The endolysin site targeted here mixes oily and aromatic side chains with charged groups and loops whose backbone is open to hydrogen bonding. A small helical binder has to cover the nonpolar surface while giving partners to the polar groups it takes out of water.

Target sequence: MRVSENGINLIKQFEGCRLTAYQDSVGVWTIGYGWTQPVDGKPVGKGMTITQQKADDLLKQGVIQYENGVNSLVKVQLNQNQFDALVDFAYNLGVNALKGSTLLRKINTGDYAGAANEFTKWNKAGGKELVGLTRRREAEKSLFLS

Starting minibinder: MPEPAEFLFEVTQPKSLGFSPGTARRLREFVFQRYEEAVARGSDDLEEFFRELARKNPDLAPLARIGLELLERYRREAQ

A model of the two together, with the target as the first chain:
């Protein structure tokens, strides 16, 4: 399956977008929706700018590996909303986090309702609940159940 | 005590490490892959995992410290 515009919009809702390159705390140059790879063959660096359309195109390119991860891990049929929610989950947490999750195990046994309730467990950083993570997990759950 | 995958997610969050979202995703994928390899070898102890991670990857010693401290906190809270 491939992510729909609803899935892309879910990712964009929670990922910050910067159209001018910046460095994070360890000096990694970043642009768009967390993009750290070359842009049109040029490393991300000081003074680089991109358009919003370019940022969106890079996001869609970066999402492919997460689509592939979800397609590989899920052994049951999904509707589009379920797939889109899982791609956002994998994008935020990683494919290996999905692989190790009770959420995935419940999906693969056909327990879609139980899987939906697993989303909200993934809302902490350093042992503290973060409202931003809770909001994202609730949006994923809502889409999954749509 | 969260399951191992939830715990590893908590340790590798951007705010915990000050990384950009892209850097944090790459680091998290690396850490999770190393944990899966350890589990495949029959070693699923998170304390041993973080010690080994820091030993093999010295630049990740700060992350391993965060993981060990959080692990001890959860163990105390579970009592």
């Amino acid at each position: 399956m491939r992510v729909s515009e609803n899935g892309i919009n879910l990712i964009k809702q929670f990922e910050g977008c910067r159209l001018t390159a910046y460095q994070d705390s360890v000096g990694v140059w970043t642009i768009g929706y967390g993009w750290t790879q070359p842009v049109d063959g040029k490393p991300v660096g000081k003074g680089m700018t991109i358009t919003q359309q370019k940022a969106d195109d890079l996001l869609k390119q970066g999402v492919i590996q997460y689509e592939n991860g979800v397609n590989s891990l899920v052994k049951v049929q999904l509707n589009q909303n379920q797939f889109d929610a899982l791609v956002d989950f994998a994008y935020n947490l990683g494919v290996n986090a999905l692989k190790g999750s009770t959420l995935l195990r419940k999906i693969n046994t056909g327990d879609y309702a139980g899987a939906a309730n697993e989303f909200t467990k993934w809302n902490k950083a350093g042992g503290k609940e973060l409202v931003g993570l809770t909001r994202r997990r609730e949006a994923e759950k809502s889409l999954f159940l749509s | 005590m969260p399951e191992p995958a939830e715990f590893l997610f908590e340790v590798t969050q951007p705010k915990s490490l000050g990384f950009s979202p892209g850097t944090a995703r790459r680091l998290r994928e690396f850490v999770f892959q190393r944990y899966e390899e350890a589990v495949a070898r029959g070693s699923d102890d998170l304390e041993e995992f973080f010690r080994e991670l820091a030993r093999k990857n010295p630049d990740l010693a700060p992350l391993a410290r965060i993981g060990l401290e959080l692990l001890e906190r959860y163990r105390r809270e579970a009592q």

All structures and binding effects described here are computed, not measured. Each candidate carries mutations in the binder and is compared with the parent sequence, the best design up to that point.

## Candidate 1

With phenylalanine 9 to arginine, the predicted association deteriorates sharply. Phe9, in the first helix, lies against the target's Leu93, Trp122 and Leu133. Arginine yields no reliable pose, probably because a charge is costly to bury in this oily patch.

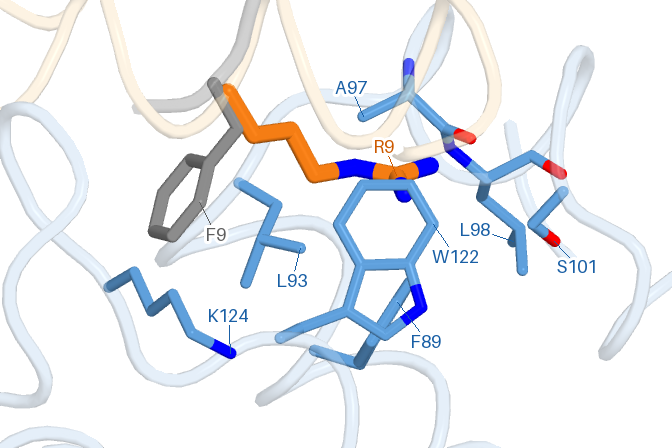
Phenylalanine 9 to arginine near target Leu93 and Trp122, with the old side chain gray, the new one orange and the target blue. Throughout, dashed lines are the polar contacts of just the one model drawn; some don't hold up in repeat predictions, and the text doesn't count them.

## Candidate 2

Phenylalanine 9 to methionine with glutamate 10 to arginine is computed to be highly detrimental. Met9 no longer reaches the target's Leu133. Arg10 loses glutamate's hydrogen bond to the target's Gly127 backbone and brings positive charge near its Lys124. Either change could be responsible.

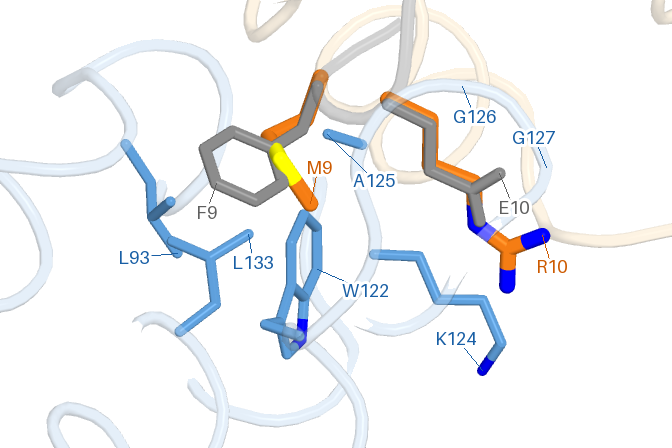
Phenylalanine 9 to methionine and glutamate 10 to arginine near target Trp122, Lys124 and Leu133.

## Candidate 3

Leucine 17 to glutamate with glutamine 33 to glutamate makes predicted binding stronger. Glu17, in a loop, loses a backbone hydrogen bond to the target's Ser25, while Glu33, in the second helix, still only grazes its Asn96. Neither explains the gain directly, though binder Glu6 now meets target Lys121, and binder Pro14 meets target Ala125 and Gly126. This becomes the parent sequence.

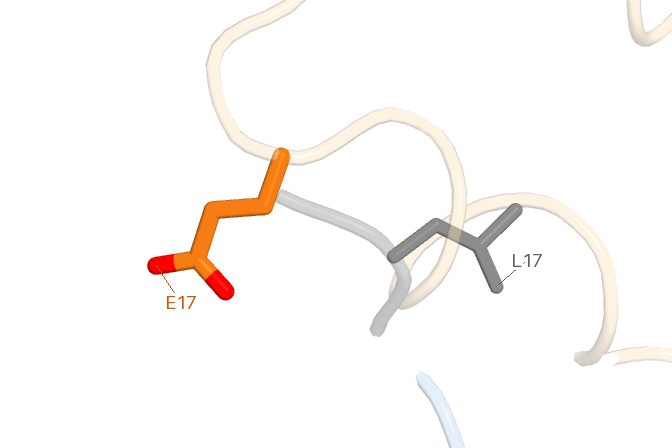
Leucine 17 to glutamate, with no target residue close enough to draw.

## Candidate 4

Modelled binding under threonine 23 to serine and glutamate 33 to aspartate is preserved. Ser23 keeps the hydrogen bond to the target's Asp24, suggesting that threonine's methyl is dispensable. Asp33 adds a bond to target Asn96 without evident benefit, and the parent sequence stays.

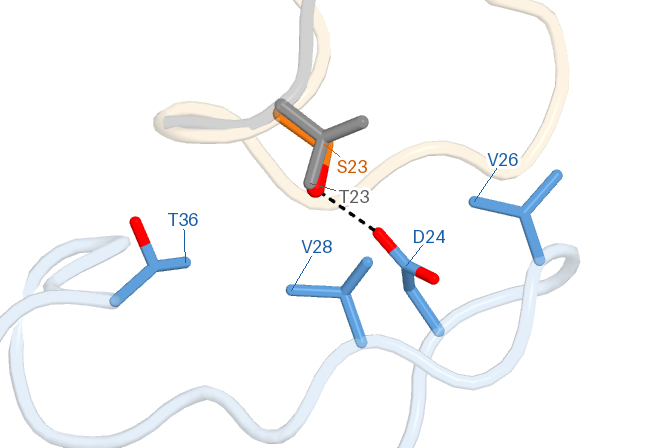
Threonine 23 to serine near target Asp24 and Val26.

## Candidate 5

With arginine 25 to tyrosine and glutamate 33 to lysine, the modelled association seems to deteriorate. Arg25, in the second helix, rests against and hydrogen-bonds to the target's Tyr91, whereas Tyr25 lies against its Tyr66 and Gly94. Lys33 finds no lasting partner. Losing the arginine's contacts is a plausible but unisolated cause.

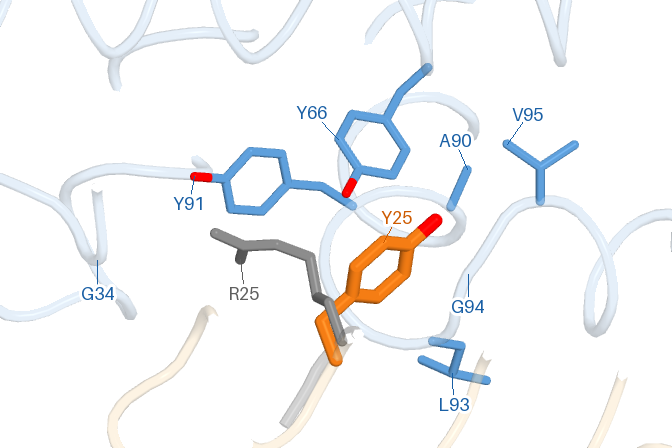
Arginine 25 to tyrosine near target Tyr66, Tyr91 and Gly94.

## Candidate 6

For glutamate 10 to leucine with tyrosine 74 to leucine, the computed verdict is strongly detrimental. No dependable pose emerges. Leucine cannot reproduce Glu10's side-chain hydrogen bond to the target's Gly127, while Tyr74, in the fourth helix, only skims that loop in the parent sequence.

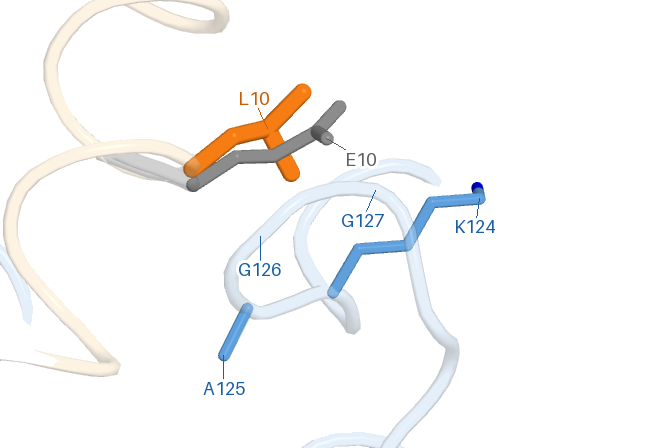
Glutamate 10 to leucine near target Lys124 and Gly127.

## Candidate 7

Glutamate 6 to tyrosine with glutamine 13 to asparagine makes predicted binding weaker. Both first-helix positions keep their target partners, Lys121 and Trp122 for Tyr6 and Ala125 for Asn13, and Tyr6 adds a hydrogen bond to the Lys121 backbone. Binder Pro14 loses its contacts, however, so the helix may sit less well.

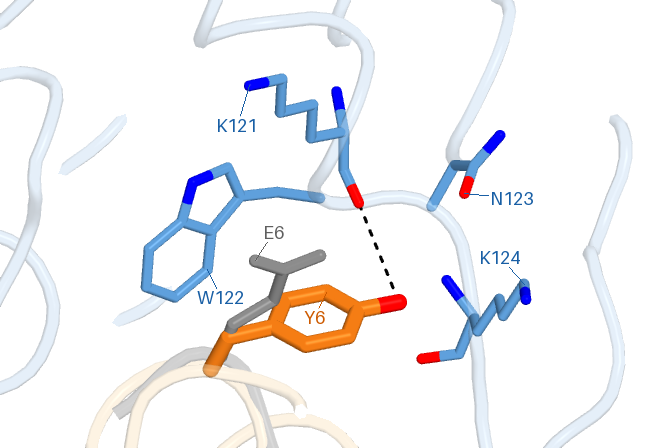
Glutamate 6 to tyrosine near target Lys121 and Trp122.

## Candidate 8

Under glutamate 29 to valine and leucine 70 to valine, binding is expected to be impaired. Position 29 exchanges marginal contact with the target's Gln65 and Tyr66 for marginal contact with Asn96, and Val70 adds target Gly127 to Gly126. The cost may lie elsewhere: binder Pro14 disengages, and binder Glu3 loses its salt bridge to target Arg105.

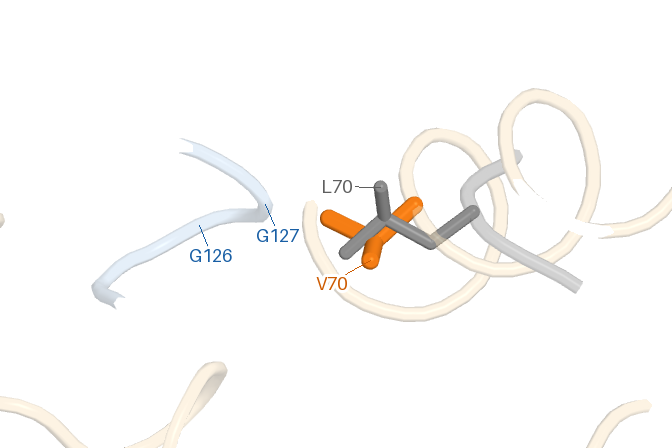
Leucine 70 to valine near target Gly126 and Gly127.

## Candidate 9

With glutamate 29 to aspartate and phenylalanine 32 to tyrosine, the predicted association holds. Tyr32 covers the target's Asn96 and Ala97 as phenylalanine does, so a hydroxyl appears tolerable. The shorter Asp29 gives up only faint contacts, and binder Arg25 loses its hydrogen bond to target Tyr91. Neither mutation is kept.

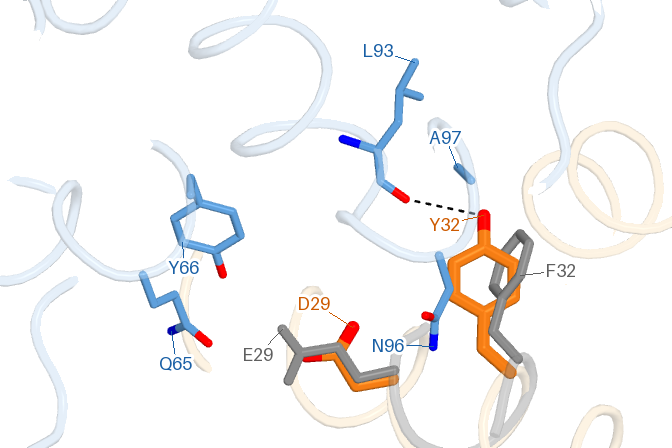
Glutamate 29 to aspartate and phenylalanine 32 to tyrosine near target Tyr66, Asn96 and Ala97.

## Candidate 10

Alanine 5 to glycine is computed to be beneficial. Ala5 sits against the target's Gly100, while Gly5 only brushes its Trp122, and binder Glu3 loses the salt bridge to target Arg105. Removing the methyl may let the first helix settle better, though the contacts do not show why. This is the new parent sequence.

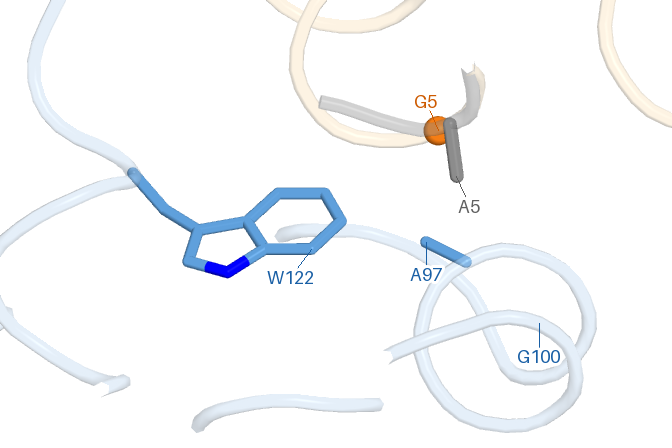
Alanine 5 to glycine near target Gly100 and Trp122.

## Candidate 11

Glutamate 3 to arginine with glutamine 13 to methionine makes predicted binding much weaker. Glu3, just before the first helix, hydrogen-bonds to both backbone and side chain of the target's Thr102. Arg3 hardly engages there. Those bonds may matter more than relieving repulsion from target Glu118, though Met13, which newly reaches target Leu133, could share the blame.

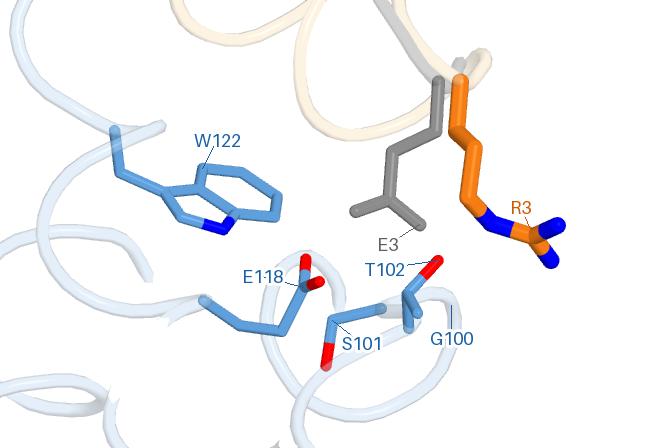
Glutamate 3 to arginine near target Thr102 and Glu118.

## Candidate 12

Modelled binding under glycine 22 to arginine is impaired. Gly22, early in the second helix, forms a backbone-to-backbone hydrogen bond with the target's Gly34. Arg22 loses it and leans on target Thr36, while binder Ser20 and Arg26 lose bonds to target Thr30 and Thr36. The long side chain probably crowds this close approach.

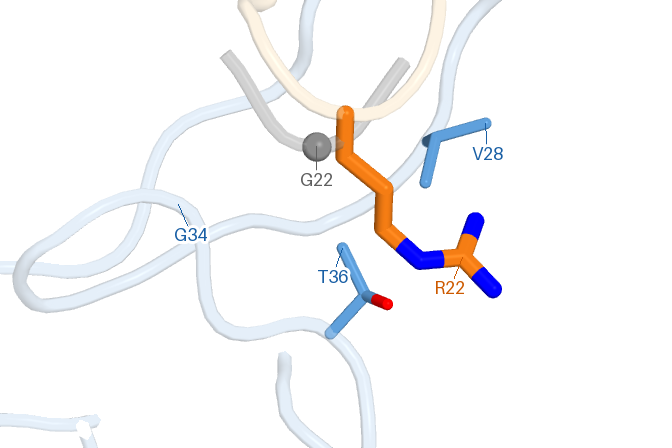
Glycine 22 to arginine near target Gly34 and Thr36.

## Candidate 13

With glutamate 17 to proline and arginine 26 to tyrosine, the computed association deteriorates greatly. Neither new residue holds on to the target, and Arg26's hydrogen bond to target Thr36 disappears. Proline may also distort the binder's loop; the two effects cannot be separated.

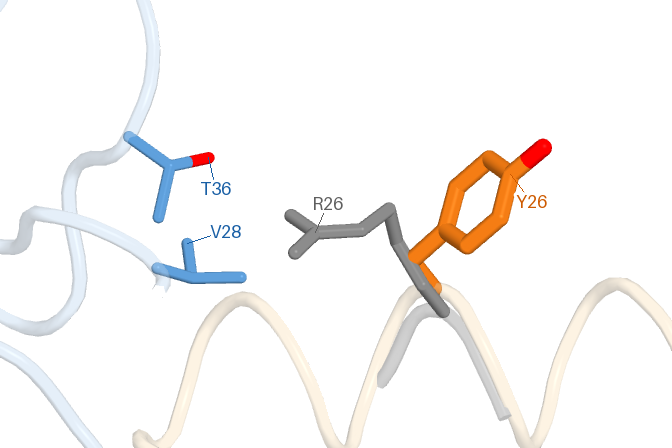
Arginine 26 to tyrosine near target Val28 and Thr36.

## Candidate 14

Glutamate 10 to methionine is predicted to be detrimental. Met10 retains contact with the target's Lys124 and the backbone bond to its Gly126, but loses the hydrogen bond to Gly127. A flexible chain apparently fits here without replacing the carboxylate.

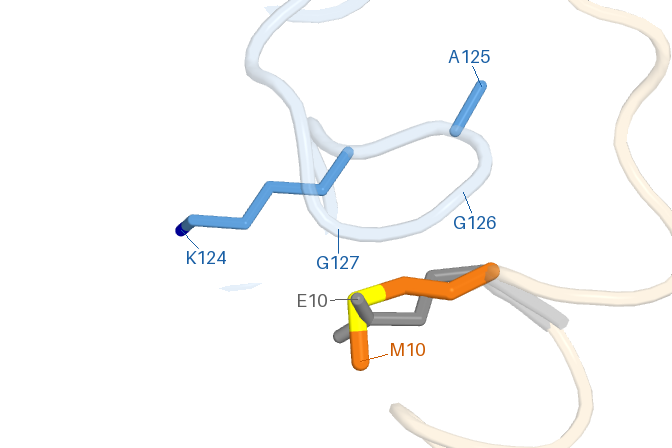
Glutamate 10 to methionine near target Lys124, Gly126 and Gly127.

## Candidate 15

Glutamate 10 to leucine, now alone, makes predicted binding far weaker. The pose is again unreliable, even with binder Tyr74 intact. Like methionine and arginine, leucine offers no acceptor for the target's Gly127 backbone, and its branched shape may fit worse than methionine's.

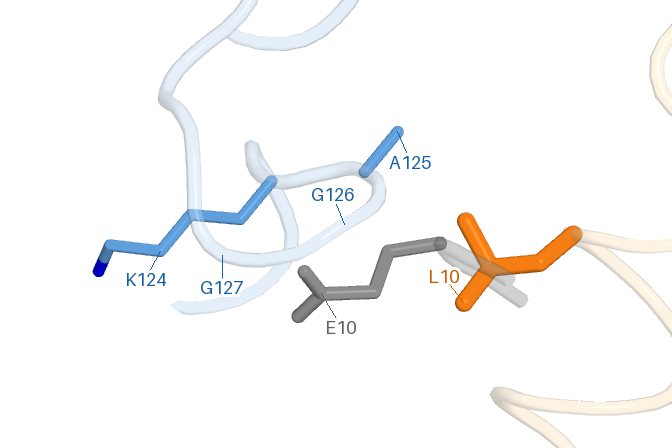
Glutamate 10 to leucine near target Lys124, Ala125 and Gly127.

## Candidate 16

Under glycine 22 to aspartate, computed binding is preserved. Unlike arginine, the short Asp22 keeps the backbone bond to the target's Gly34, and it adds hydrogen bonds to target Thr36. Binder Ser20 and Thr23 lose bonds to target Thr30 and Asp24, perhaps cancelling the gain. The parent sequence keeps glycine.

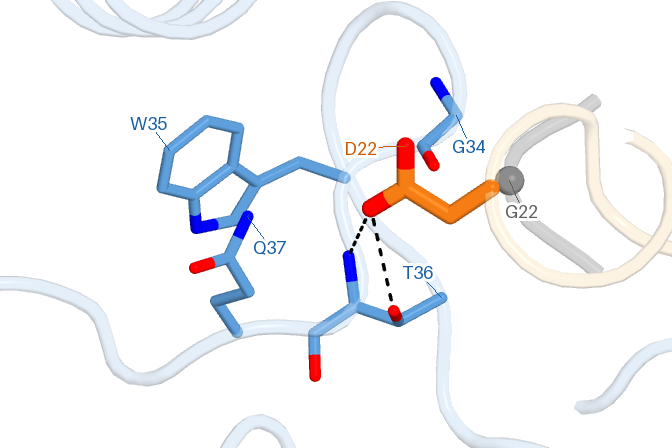
Glycine 22 to aspartate near target Gly34, Trp35 and Thr36.

## Candidate 17

With glycine 5 to aspartate and aspartate 59 to glutamate, the modelled association deteriorates severely. Position 59 stays clear of the target. Asp5 presses against target Trp122, and binder Glu3 loses its bond to the target's Thr102 backbone. Added bulk and charge at position 5 are the likelier cause.

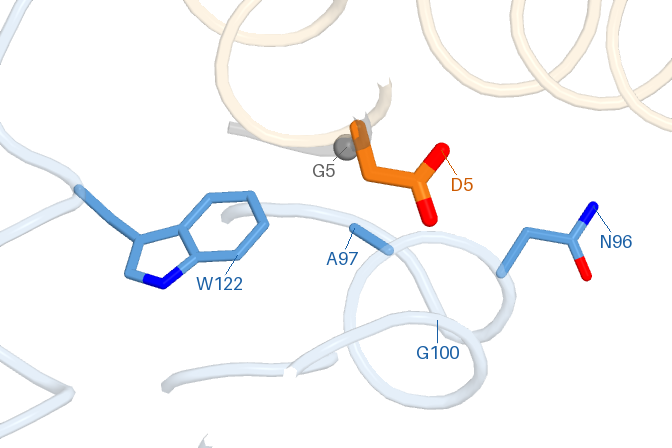
Glycine 5 to aspartate near target Gly100 and Trp122.

## Candidate 18

For glutamate 36 to serine, the predicted verdict is inconsequential. This second-helix glutamate rests on the target's Asn96, which serine scarcely reaches, so the contact seems to add little. The mutation is not kept.

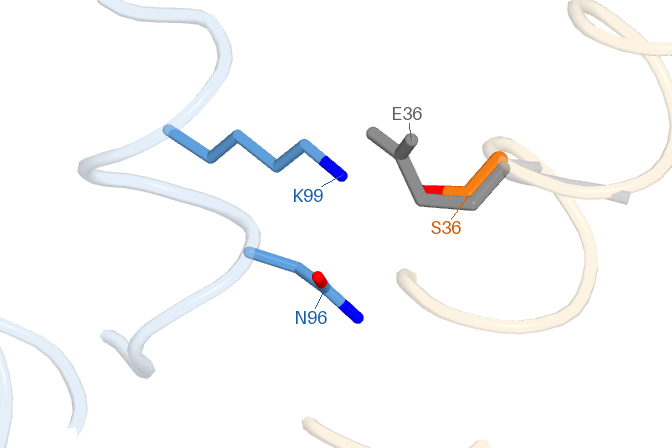
Glutamate 36 to serine near target Asn96 and Lys99.

## Candidate 19

Alanine 38 to phenylalanine makes predicted binding no different. Neither side chain at this second-helix position makes lasting contact with the target, so the ring presumably has nothing to offer the interface. The parent sequence is unchanged.

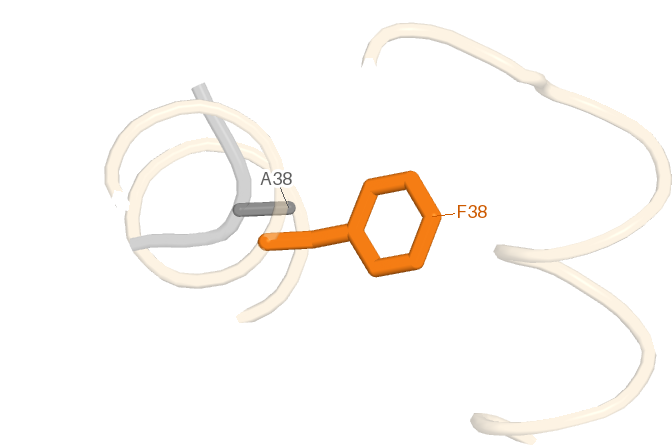
Alanine 38 to phenylalanine, with no target residue close enough to draw.

## What the target wants

The best design is candidate 10, which combines alanine 5 to glycine, leucine 17 to glutamate and glutamine 33 to glutamate. It is predicted to bind far better than the starting design, with a confidently modelled interface.

Best sequence: MPEPGEFLFEVTQPKSEGFSPGTARRLREFVFERYEEAVARGSDDLEEFFRELARKNPDLAPLARIGLELLERYRREAQ

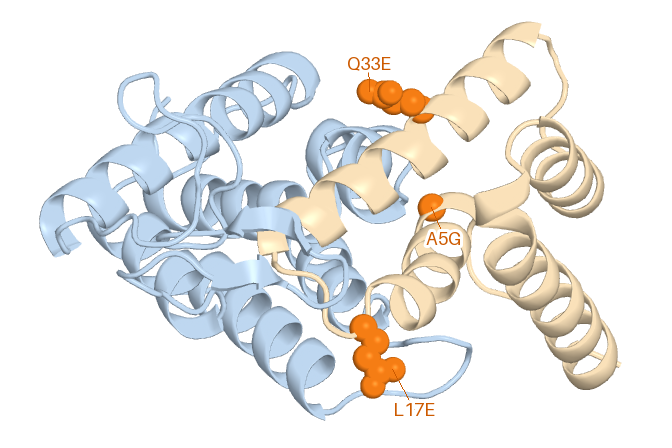
The final complex, target pale blue and binder pale orange, with side chains that differ from the start as orange spheres.

The predictions favor a first helix with a large hydrophobic residue at position 9, phenylalanine here, against the target's Leu93, Trp122 and Leu133. Beside it they favor glutamate at 10 for the target's Gly127 backbone, and glycine at 5. Evidence from paired mutations also supports Glu3 for the target's Thr102.

Around the second helix, the models favor hydroxyls at 20 and 23 for the target's Asp24, and a small residue at 22 that preserves the backbone bond to its Gly34. Less certainly, they favor arginines at 25, facing target Glu15 and Tyr91, and 26, facing target Thr36. Either aromatic ring tried at 32 appears acceptable, and positions 36 and 38 tolerate the changes tested.

The predictions argue against charge at position 9, nonpolar replacements at 10, a long side chain at 22 and, probably, added bulk at 5. Extra contacts alone are a poor guide, since they often come with lost hydrogen bonds nearby.